Minibinder design on a ferredoxin domain: which substitutions suit the site?

What should a binder place against a phenylalanine on a target strand, with leucine, valines and prolines close by and lysines further along the surface? That phenylalanine is the landmark of this site. The target is a (2Fe-2S) ferredoxin domain-containing protein from Archangiaceae, and the binder is an 85-residue minibinder. Structures here are modelled, and every effect on binding is a computed estimate that no experiment has tested.

Target sequence: MSDARPVRPPWKSGFVLVCKKCSGNKNLDLRKWLERRLEAEGHDDEVKVLKVSCMDICPKGRVMAVVPPGPEGSPGGCYAVDPLHEREDFYRRVLKLLPEDHPKTH
Starting binder sequence: DKKMKELHKDLKSFVKEVNKKTGLKMSVEMKGDDIDFSFEDKLSKKKKANIKIAVMMHFFHAKTNGKSLEKAAEEAVREIRSILN

Predicted starting complex, target first:
């Protein structure tokens, strides 16, 4: 019986860190869109989206996002995301943090 | 909340350990969901970005998987030393 202290955070599937400064387009907030999409599909307590400011490299028209590797078998990566044309594809990559093929609807 | 404050505390400690072992003067500020890295060091923008990514990748991977933060810091330090090379 032992140390029942918390070993894992409530965000058991992982984190996504989004650079809020790289976009330059104030109307296309990838972080907020991603948070709302995760929440709408019931994943907001499994994946946490965080903001990272002070990125020293800002790709034009793109937002930097860092996805640390999640639980066993979940890939991670560093992505430069077009928040207008690639956000759905990026969301599908984030879903790979979730355990086993429980994709919610599209 | 309390879990988020613990996360902030752990990240600050992680960055201090990395600084100690690499000689960097990196700072991290955190408020709510907002994480802000900065450097006193004179480094290229590419090196700064790569170091921040390494810290985030190793720290958050460890938090998700229950991995020792000490071990994660050692891994981050090895990657950062390569970046500084």
């Amino acid at each position: 019986m032992s140390d029942a202290r918390p070993v894992r955070p409530p965000w058991k599937s992982g984190f996504v860190l989004v650079c809020k400064k790289c976009s330059g387009n104030k109307n296309l907030d990838l972080r907020k869109w991603l948070e709302r999409r995760l929440e709408a599909e019931g994943h907001d307590d499994e994946v946490k989206v965080l903001k990272v400011s002070c990125m020293d490299i800002c790709p034009k028209g793109r937002v930097m996002a860092v996805v640390p590797p999640g639980p066993e078998g979940s890939p991670g990566g560093c992505y430069a995301v077009d928040p207008l044309h690639e956000r759905e594809d990026f969301y599908r990559r984030v879903l790979k943090l979730l355990p086993e093929d429980h994709p919610k609807t599209h | 909340d309390k879990k988020m404050k613990e996360l902030h505390k752990d990240l600050k400690s992680f960055v201090k350990e990395v600084n100690k072992k690499t000689g960097l003067k990196m700072s991290v500020e955190m408020k709510g969901d907002d994480i802000d890295f900065s450097f006193e060091d004179k480094l290229s923008k590419k090196k700064k970005a790569n170091i921040k990514i390494a810290v985030m990748m190793h720290f958050f991977h460890a938090k998700t998987n229950g991995k020792s933060l000490e071990k994660a810091a050692e891994e981050a330090v090895r990657e950062i030393r390569s970046i500084l090379n």

The phenylalanine is the target's F15. In the starting model, the binder's second helix covers it with F60, while M56 and M57 sit against the neighbouring L17, V52, V66, P68 and P69. On the binder's second strand and the loop before it, the acids D33 and D34 face the target's K48, K20 and K51. Each design below is compared with the baseline, the best design so far.

1. What happens if T64, late in the binder's helix 2, loses its hydroxyl and becomes alanine, T64A?
Prediction: the substitution is predicted to leave the stability of the complex about the same, so the baseline keeps T64. Threonine touches the target's P71, whereas alanine rests against F15. Perhaps one small contact simply replaces another.

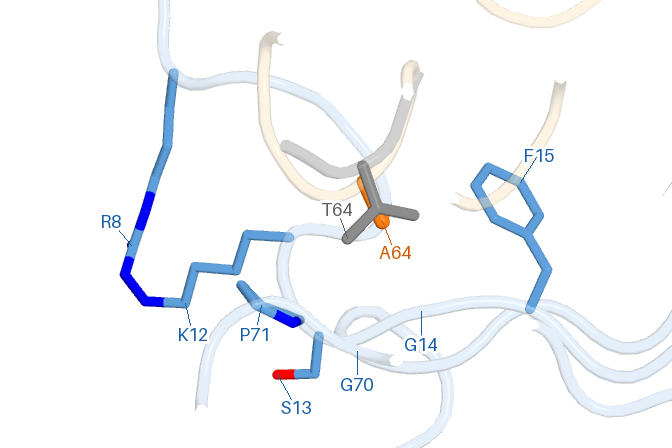
Close-up of T64A, with the old side chain in gray, the new one in orange and target residues including F15, G70 and P71 in blue. Here and below, any dashes link polar atoms that lie close in one sampled model; the text goes by what most predictions agree on, which may be fewer bonds.

2. D36 lies on the binder's strand 2, at the margin of the target's S53. Does removing its charge with D36N matter?
Prediction: hardly; the complex is predicted to be neither stabilized nor destabilized to any real degree, and D36 stays. Asparagine gains a hydrogen bond to S53 and sits closer against it. The added contact brings no predicted benefit, and the model does not show why.

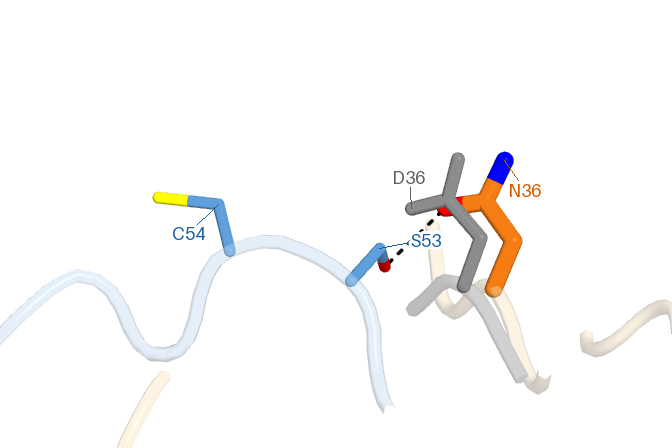
Close-up of D36N beside the target's S53 and C54.

3. M57 sits mid-helix 2, against V66, P68 and P69 of the target. Can the branched, shorter leucine of M57L do the same job?
Prediction: M57L is predicted to destabilize the complex, and the baseline is unchanged. L57 still reaches V66 and P68 and adds F15, but the whole binder shifts. D33 loses its salt bridge with K48, I53 leaves C78, and M56 leaves V66. The penalty may therefore come from the shift rather than from leucine's own contacts.

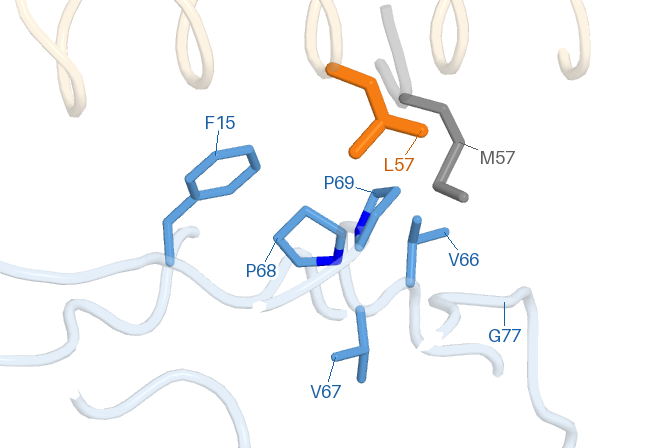
Close-up of M57L near the target's F15, V66, P68 and P69.

4. Now three changes at once: K3P and L7A on helix 1, and G66Y in the loop after helix 2. Is a new aromatic side chain worth the rearrangement?
Prediction: this design is predicted to destabilize the complex strongly, and none of its substitutions is kept. Y66 gains P6, R8 and P9 of the target, but P3 and A7 offer little. Elsewhere F60 leaves P68, and H61 loses its hydrogen bond to the backbone of P69. Tyrosine's bulk may displace helix 2, though the three effects cannot be separated.

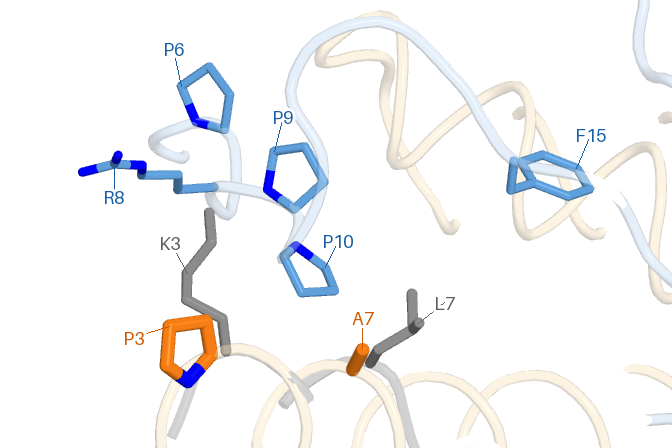
Close-up of K3P and L7A near the target's P9, P10 and F15.

5. Suppose the binder's loop acid turns greasy, D33I, while helix 2 takes K46L and N65K. Does the trade pay?
Prediction: together these are predicted to destabilize the complex, so all three are dropped. D33 has a salt bridge with the target's K48, though it also lies near the like-charged E35. I33 touches R31, L50 and K51 and keeps its backbone pairing with K51, but isoleucine cannot form a salt bridge. K65 also loses N65's hydrogen bond to the backbone of G70. Lost polar pairing is a plausible cause, shared among the edits.

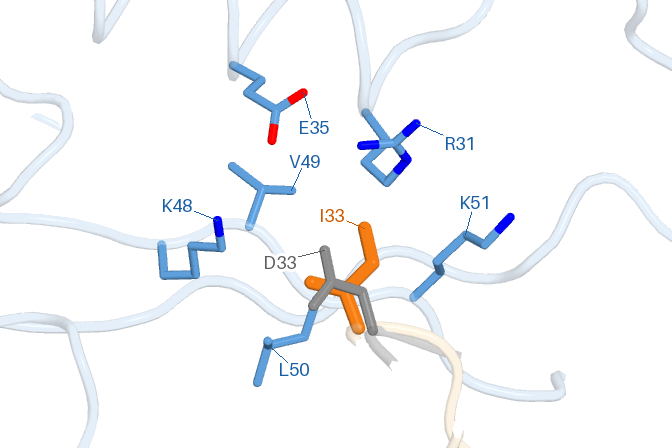
Close-up of D33I near the target's R31, E35, K48, L50 and K51.

6. D34 on strand 2 forms a salt bridge with the target's K20. What does one more carbon in the side chain do, as in D34E?
Prediction: D34E is predicted to stabilize the complex, and E34 joins the baseline. The glutamate has salt bridges with both K20 and K51 and also touches S53. Nearby, D33 exchanges its salt bridge with K48 for one with K51. The likely reason is reach: the longer acid keeps its charge and meets more of the target.

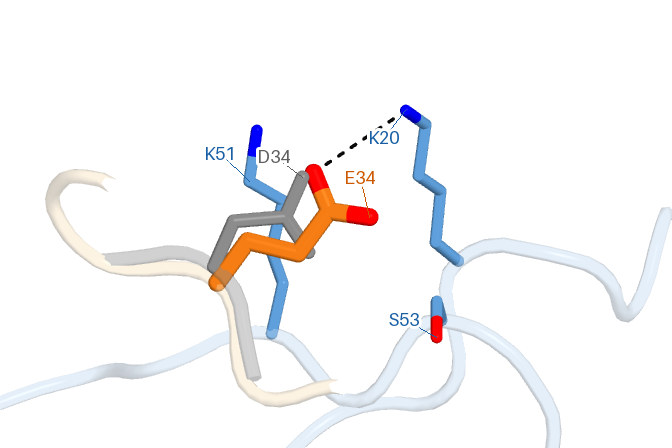
Close-up of D34E with the target's K20, K51 and S53.

7. With E34 in place, consider K48 on helix 2, which lies against the target's D56. Is its charge needed, or will K48L serve?
Prediction: stability is predicted to stay about level, and K48 is retained. Leucine still touches D56, and T64 picks up G14. The model shows no salt bridge from K48 to D56, which may be why losing the charge costs so little.

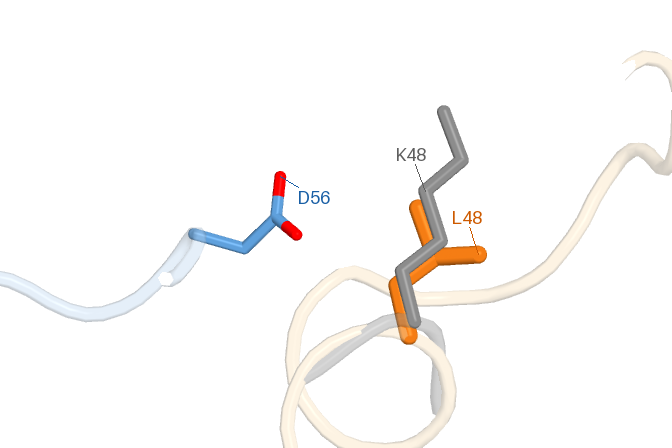
Close-up of K48L beside the target's D56.

8. Three helix 2 positions change together: K45W, M57H and N65V. Can the site accept a large aromatic, a histidine and a valine there?
Prediction: the combination is predicted to destabilize the complex severely, and the baseline stands. K45 had rested against D56, and M57 against V66, P68, P69 and G77. The new model settles on no trustworthy placement, so its contacts cannot be read. Histidine's greater polarity may suit M57's greasy surroundings poorly, but no single edit can be blamed.

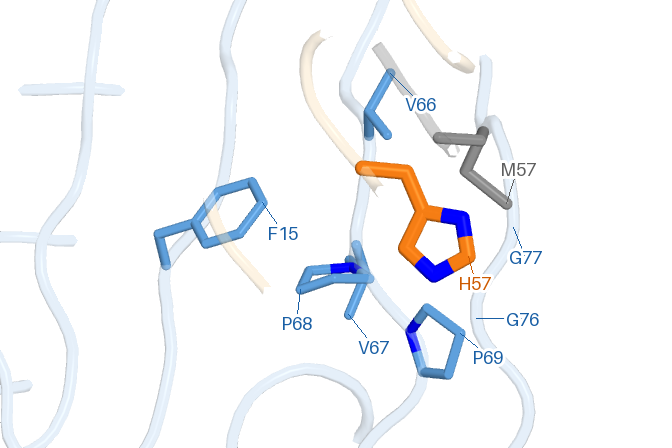
Close-up of M57H near the target's V66, P68, P69 and G77.

9. On strand 2, I35Q and D36H bring in polar side chains, while K48H changes helix 2. Does the strand tolerate it?
Prediction: a large loss is expected, with the complex strongly destabilized, and the substitutions are discarded. In the baseline, I35 pairs through its backbone with K51 and S53, D36 meets S53, and K48 lies against D56. The changed binder has no reliable modelled position. Swapping greasy I35 for polar glutamine may contribute, but the three edits remain entangled.

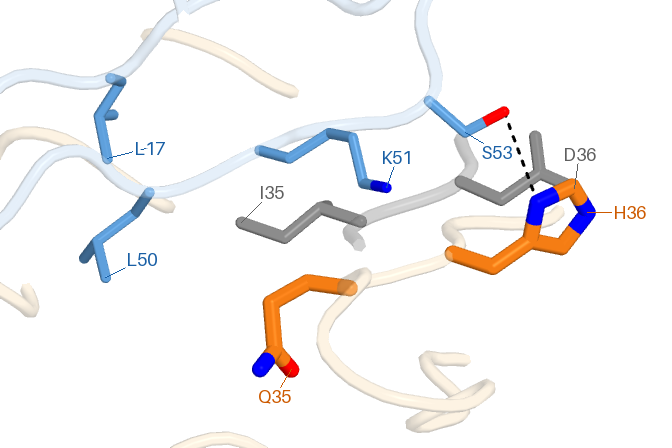
Close-up of I35Q and D36H near the target's L17, L50, K51 and S53.

10. Helix 2 now takes K48R, A49S and N65A. What might an arginine, a small hydroxyl and a trimmed side chain do together?
Prediction: this design is predicted to stabilize the complex, and R48, S49 and A65 all enter the baseline. R48 keeps K48's contact with D56 and adds a salt bridge. S49 stays against I57 and gains a hydrogen bond to the backbone of M55. A65 touches little, while nearby T64 now meets G14 and F15. The new polar pairings plausibly help, but the gain belongs to the group.

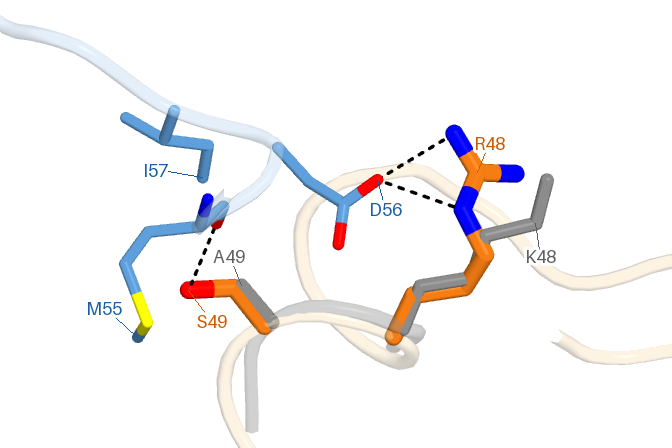
Close-up of K48R and A49S near the target's M55, D56 and I57.

11. S38 sits on strand 2, away from the target. Does the extra methyl of S38T make itself felt?
Prediction: the complex is predicted to be about as stable as before, and S38 remains. Neither side chain has a steady contact with the target. D33 gains a salt bridge with R31, yet without visible benefit. Distance from the interface is the likely reason for so small an effect.

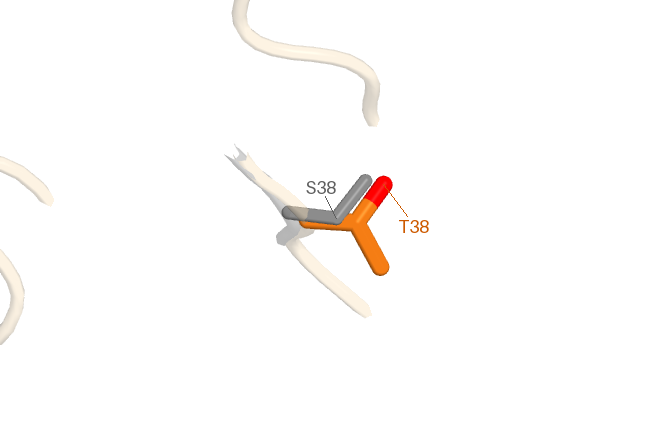
Close-up of S38T, where no target residue is close enough to be drawn.

12. H61, on helix 2, makes a side-chain hydrogen bond to the backbone of the target's P69. What if it becomes purely greasy, as H61I?
Prediction: H61I is predicted to destabilize the complex strongly, and H61 is kept. I61 rests against F15 and P68 but cannot make that hydrogen bond. The binder also shifts: D33 loses its salt bridge with K51, and I53 leaves C78. Losing a polar partner may be part of the cause, alongside the shift.

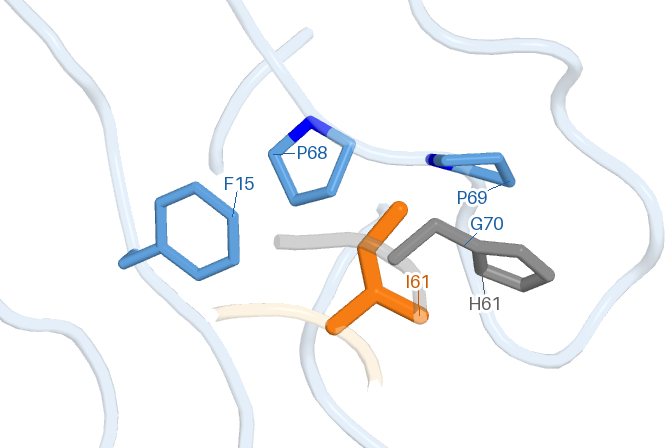
Close-up of H61I near the target's F15, P68, P69 and G70.

13. What if E34D shortens the strand 2 acid again, while R48Q removes a charge and A65M adds bulk on helix 2?
Prediction: the trio is predicted to destabilize the complex by a wide margin, leaving the baseline as it was. D34 keeps salt bridges with K20 and K51 but loses its contacts with S53. Q48 has no steady contact, and K52 also loses its salt bridge with D56. M65 gains P71. Weaker charge pairing at D56 is one reasonable inference, though the shares are unknown.

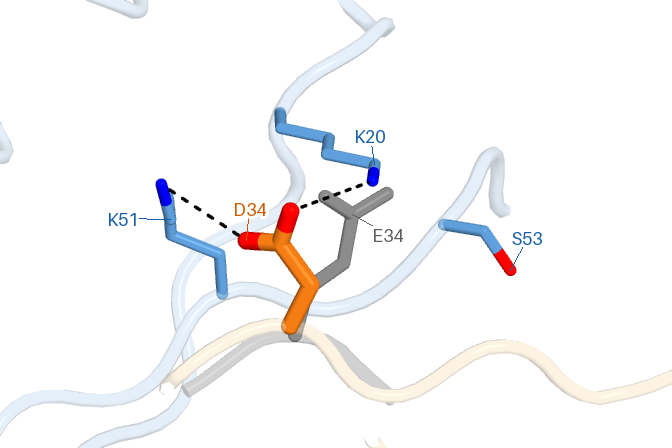
Close-up of E34D with the target's K20, K51 and S53.

14. D33Q neutralizes the loop acid, while M57L and F60M reshape the greasy face of helix 2. Does flexible methionine replace an aromatic ring?
Prediction: the three together are predicted to destabilize the complex greatly, and none is adopted. Q33 touches K48 and L50 and keeps its backbone bond to K51, but loses the salt bridge. L57 keeps V66 and G77 yet gives up P68 and P69. M60 gains V16 and V66 but leaves L50. The lost charge and ring may both matter; this design cannot tell them apart.

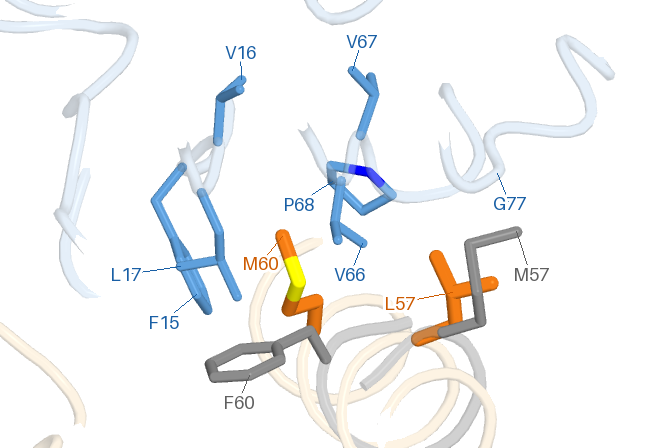
Close-up of M57L and F60M near the target's F15, L17, V66 and P68.

15. M4Y alters helix 1, D33E lengthens the loop acid, and E34R reverses a charge on strand 2. How does a lysine-rich patch respond?
Prediction: a severe loss is predicted, with the complex strongly destabilized, and the baseline holds. E34 had a salt bridge with K20, a hydrogen bond to S53 and contact with K51. The altered binder finds no dependable modelled position. Arginine would be expected to repel the target's lysines, although the other two edits may add to the damage.

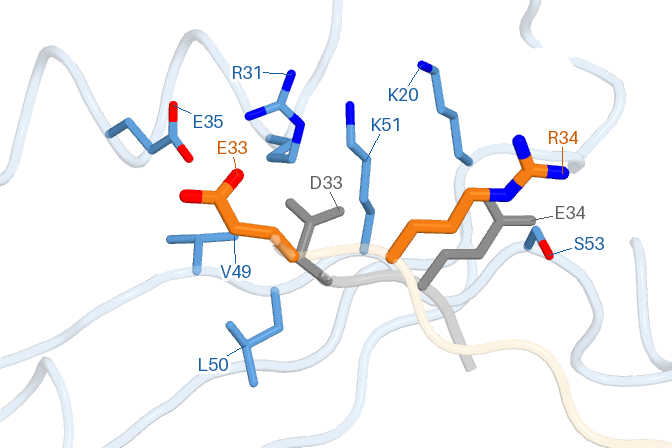
Close-up of D33E and E34R near the target's K20, E35, K51 and S53.

16. Take I35 on strand 2 by itself. Can a lysine stand there, as I35K?
Prediction: no gain here; I35K alone is predicted to destabilize the complex strongly, and I35 stays. Its listed hydrogen bonds, to K51 and S53, run through the backbone, so they do not explain why the side chain matters so much. The model again gives no confident placement. A charged chain may simply sit badly where a greasy one was.

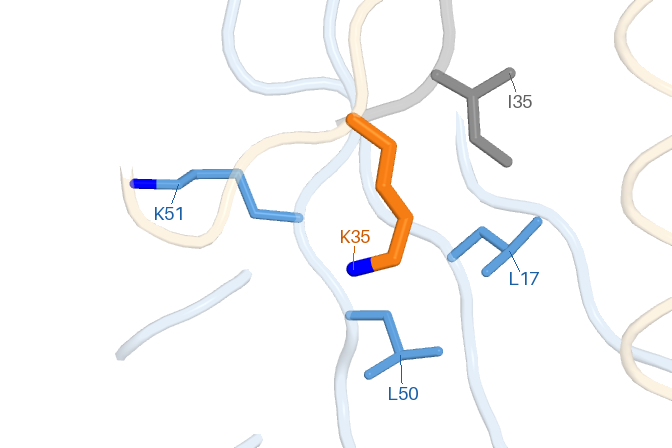
Close-up of I35K near the target's L17, L50 and K51.

17. Consider more aromatic character: K3F on helix 1 and F37Y on strand 2, with T64A on helix 2. Do extra contacts add up?
Prediction: overall stability is predicted to be much the same, and the baseline is not replaced. F3 reaches P10 and W11, Y37 touches V52, and A64 keeps F15 but gives up G14. New contacts at the edge may be worth little, or small effects may cancel.

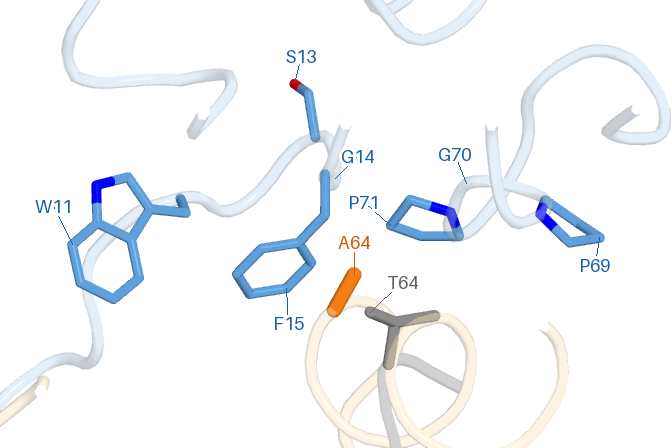
Close-up of T64A near the target's G14, F15 and P71.

18. M57L returns, now with E34, R48, S49 and A65 around it. Does the setting change the answer?
Prediction: this time the substitution is predicted to have almost no effect on the complex, and M57 is retained. L57 holds V66, P68 and G77, losing P69. H61 also loses its hydrogen bond to the backbone of P69, so that loss alone need not be costly. Leucine is greasy enough to serve here, it seems, when the rest of the interface holds.

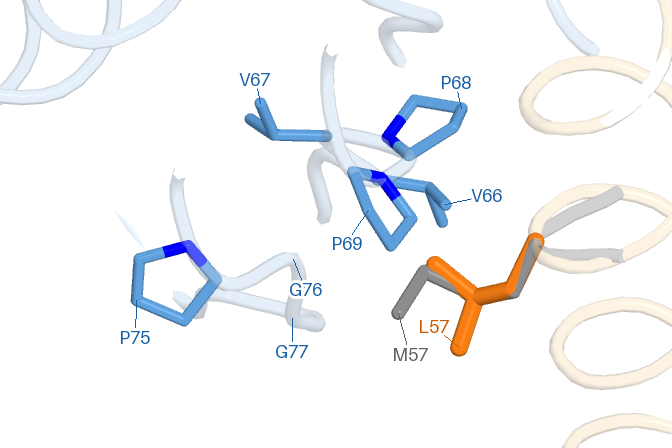
Close-up of M57L near the target's V66, P68, P69 and G77.

19. And T64A alone, in this same baseline?
Prediction: the complex is predicted to be neither more nor less stable to any clear degree, and T64 stays. Alanine keeps F15 and loses G14, while A65 gains P71. The contact with F15 seems to need little more than a small side chain.

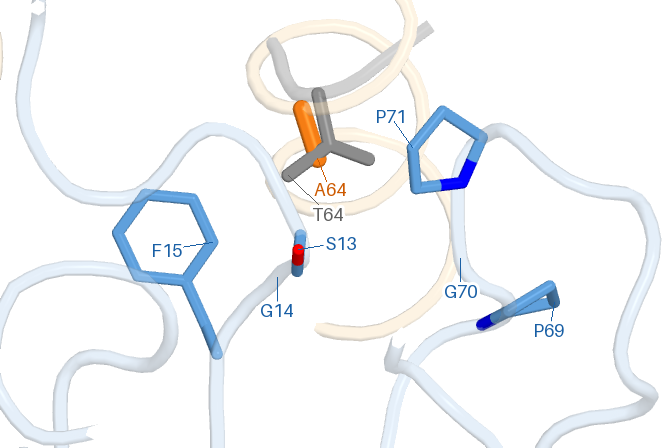
Close-up of T64A near the target's G14, F15, G70 and P71.

The best design overall is the one from paragraph 10. It differs from the start by D34E, K48R, A49S and N65A, and is predicted to form a more stable complex.

Final binder sequence: DKKMKELHKDLKSFVKEVNKKTGLKMSVEMKGDEIDFSFEDKLSKKKRSNIKIAVMMHFFHAKTAGKSLEKAAEEAVREIRSILN

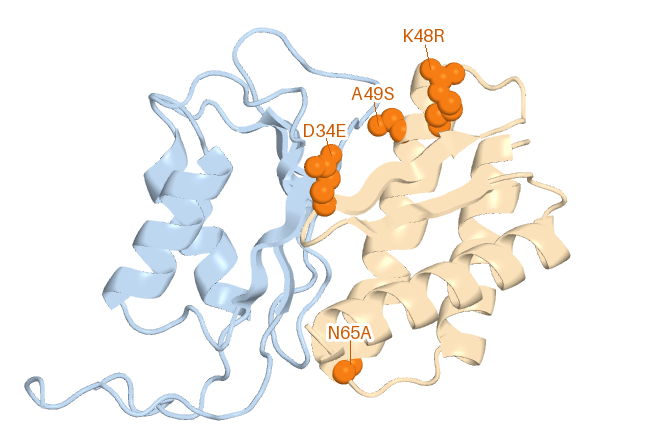
The whole final complex, with the target in pale blue, the binder in pale orange and the side chains changed by D34E, K48R, A49S and N65A as orange spheres.

What does this target want from a binder? The predictions favor a greasy helix face over F15, L17, V52, V66 and P68, supplied by M56, M57 and F60. Leucine at 57 can serve, but its effect depends on the surrounding design. F60 was changed only alongside other residues, so its own weight is uncertain, and M56 was never varied.

Facing K20 and K51, they favor an acid at 34, with glutamate ahead of aspartate in the one direct comparison. An acid at 33 also looks useful, though every change there came with others. I35 should stay greasy: lysine alone is strongly disfavored, and glutamine appeared only in a failing group.

Near D56, arginine at 48 is a sensible choice. Leucine matched lysine there, so a positive charge without a modelled salt bridge may add little. Serine at 49 and alanine at 65 came in with that arginine, and their separate value is unknown. H61 is worth keeping, since isoleucine is strongly disfavored, while position 64 accepts threonine or alanine.

What to avoid, then, is a positive charge at 35, probably one at 34 too, and any change that shifts the helix off its greasy patch. A new contact is not a gain in itself: several designs add contacts and are still predicted to be no better, or worse.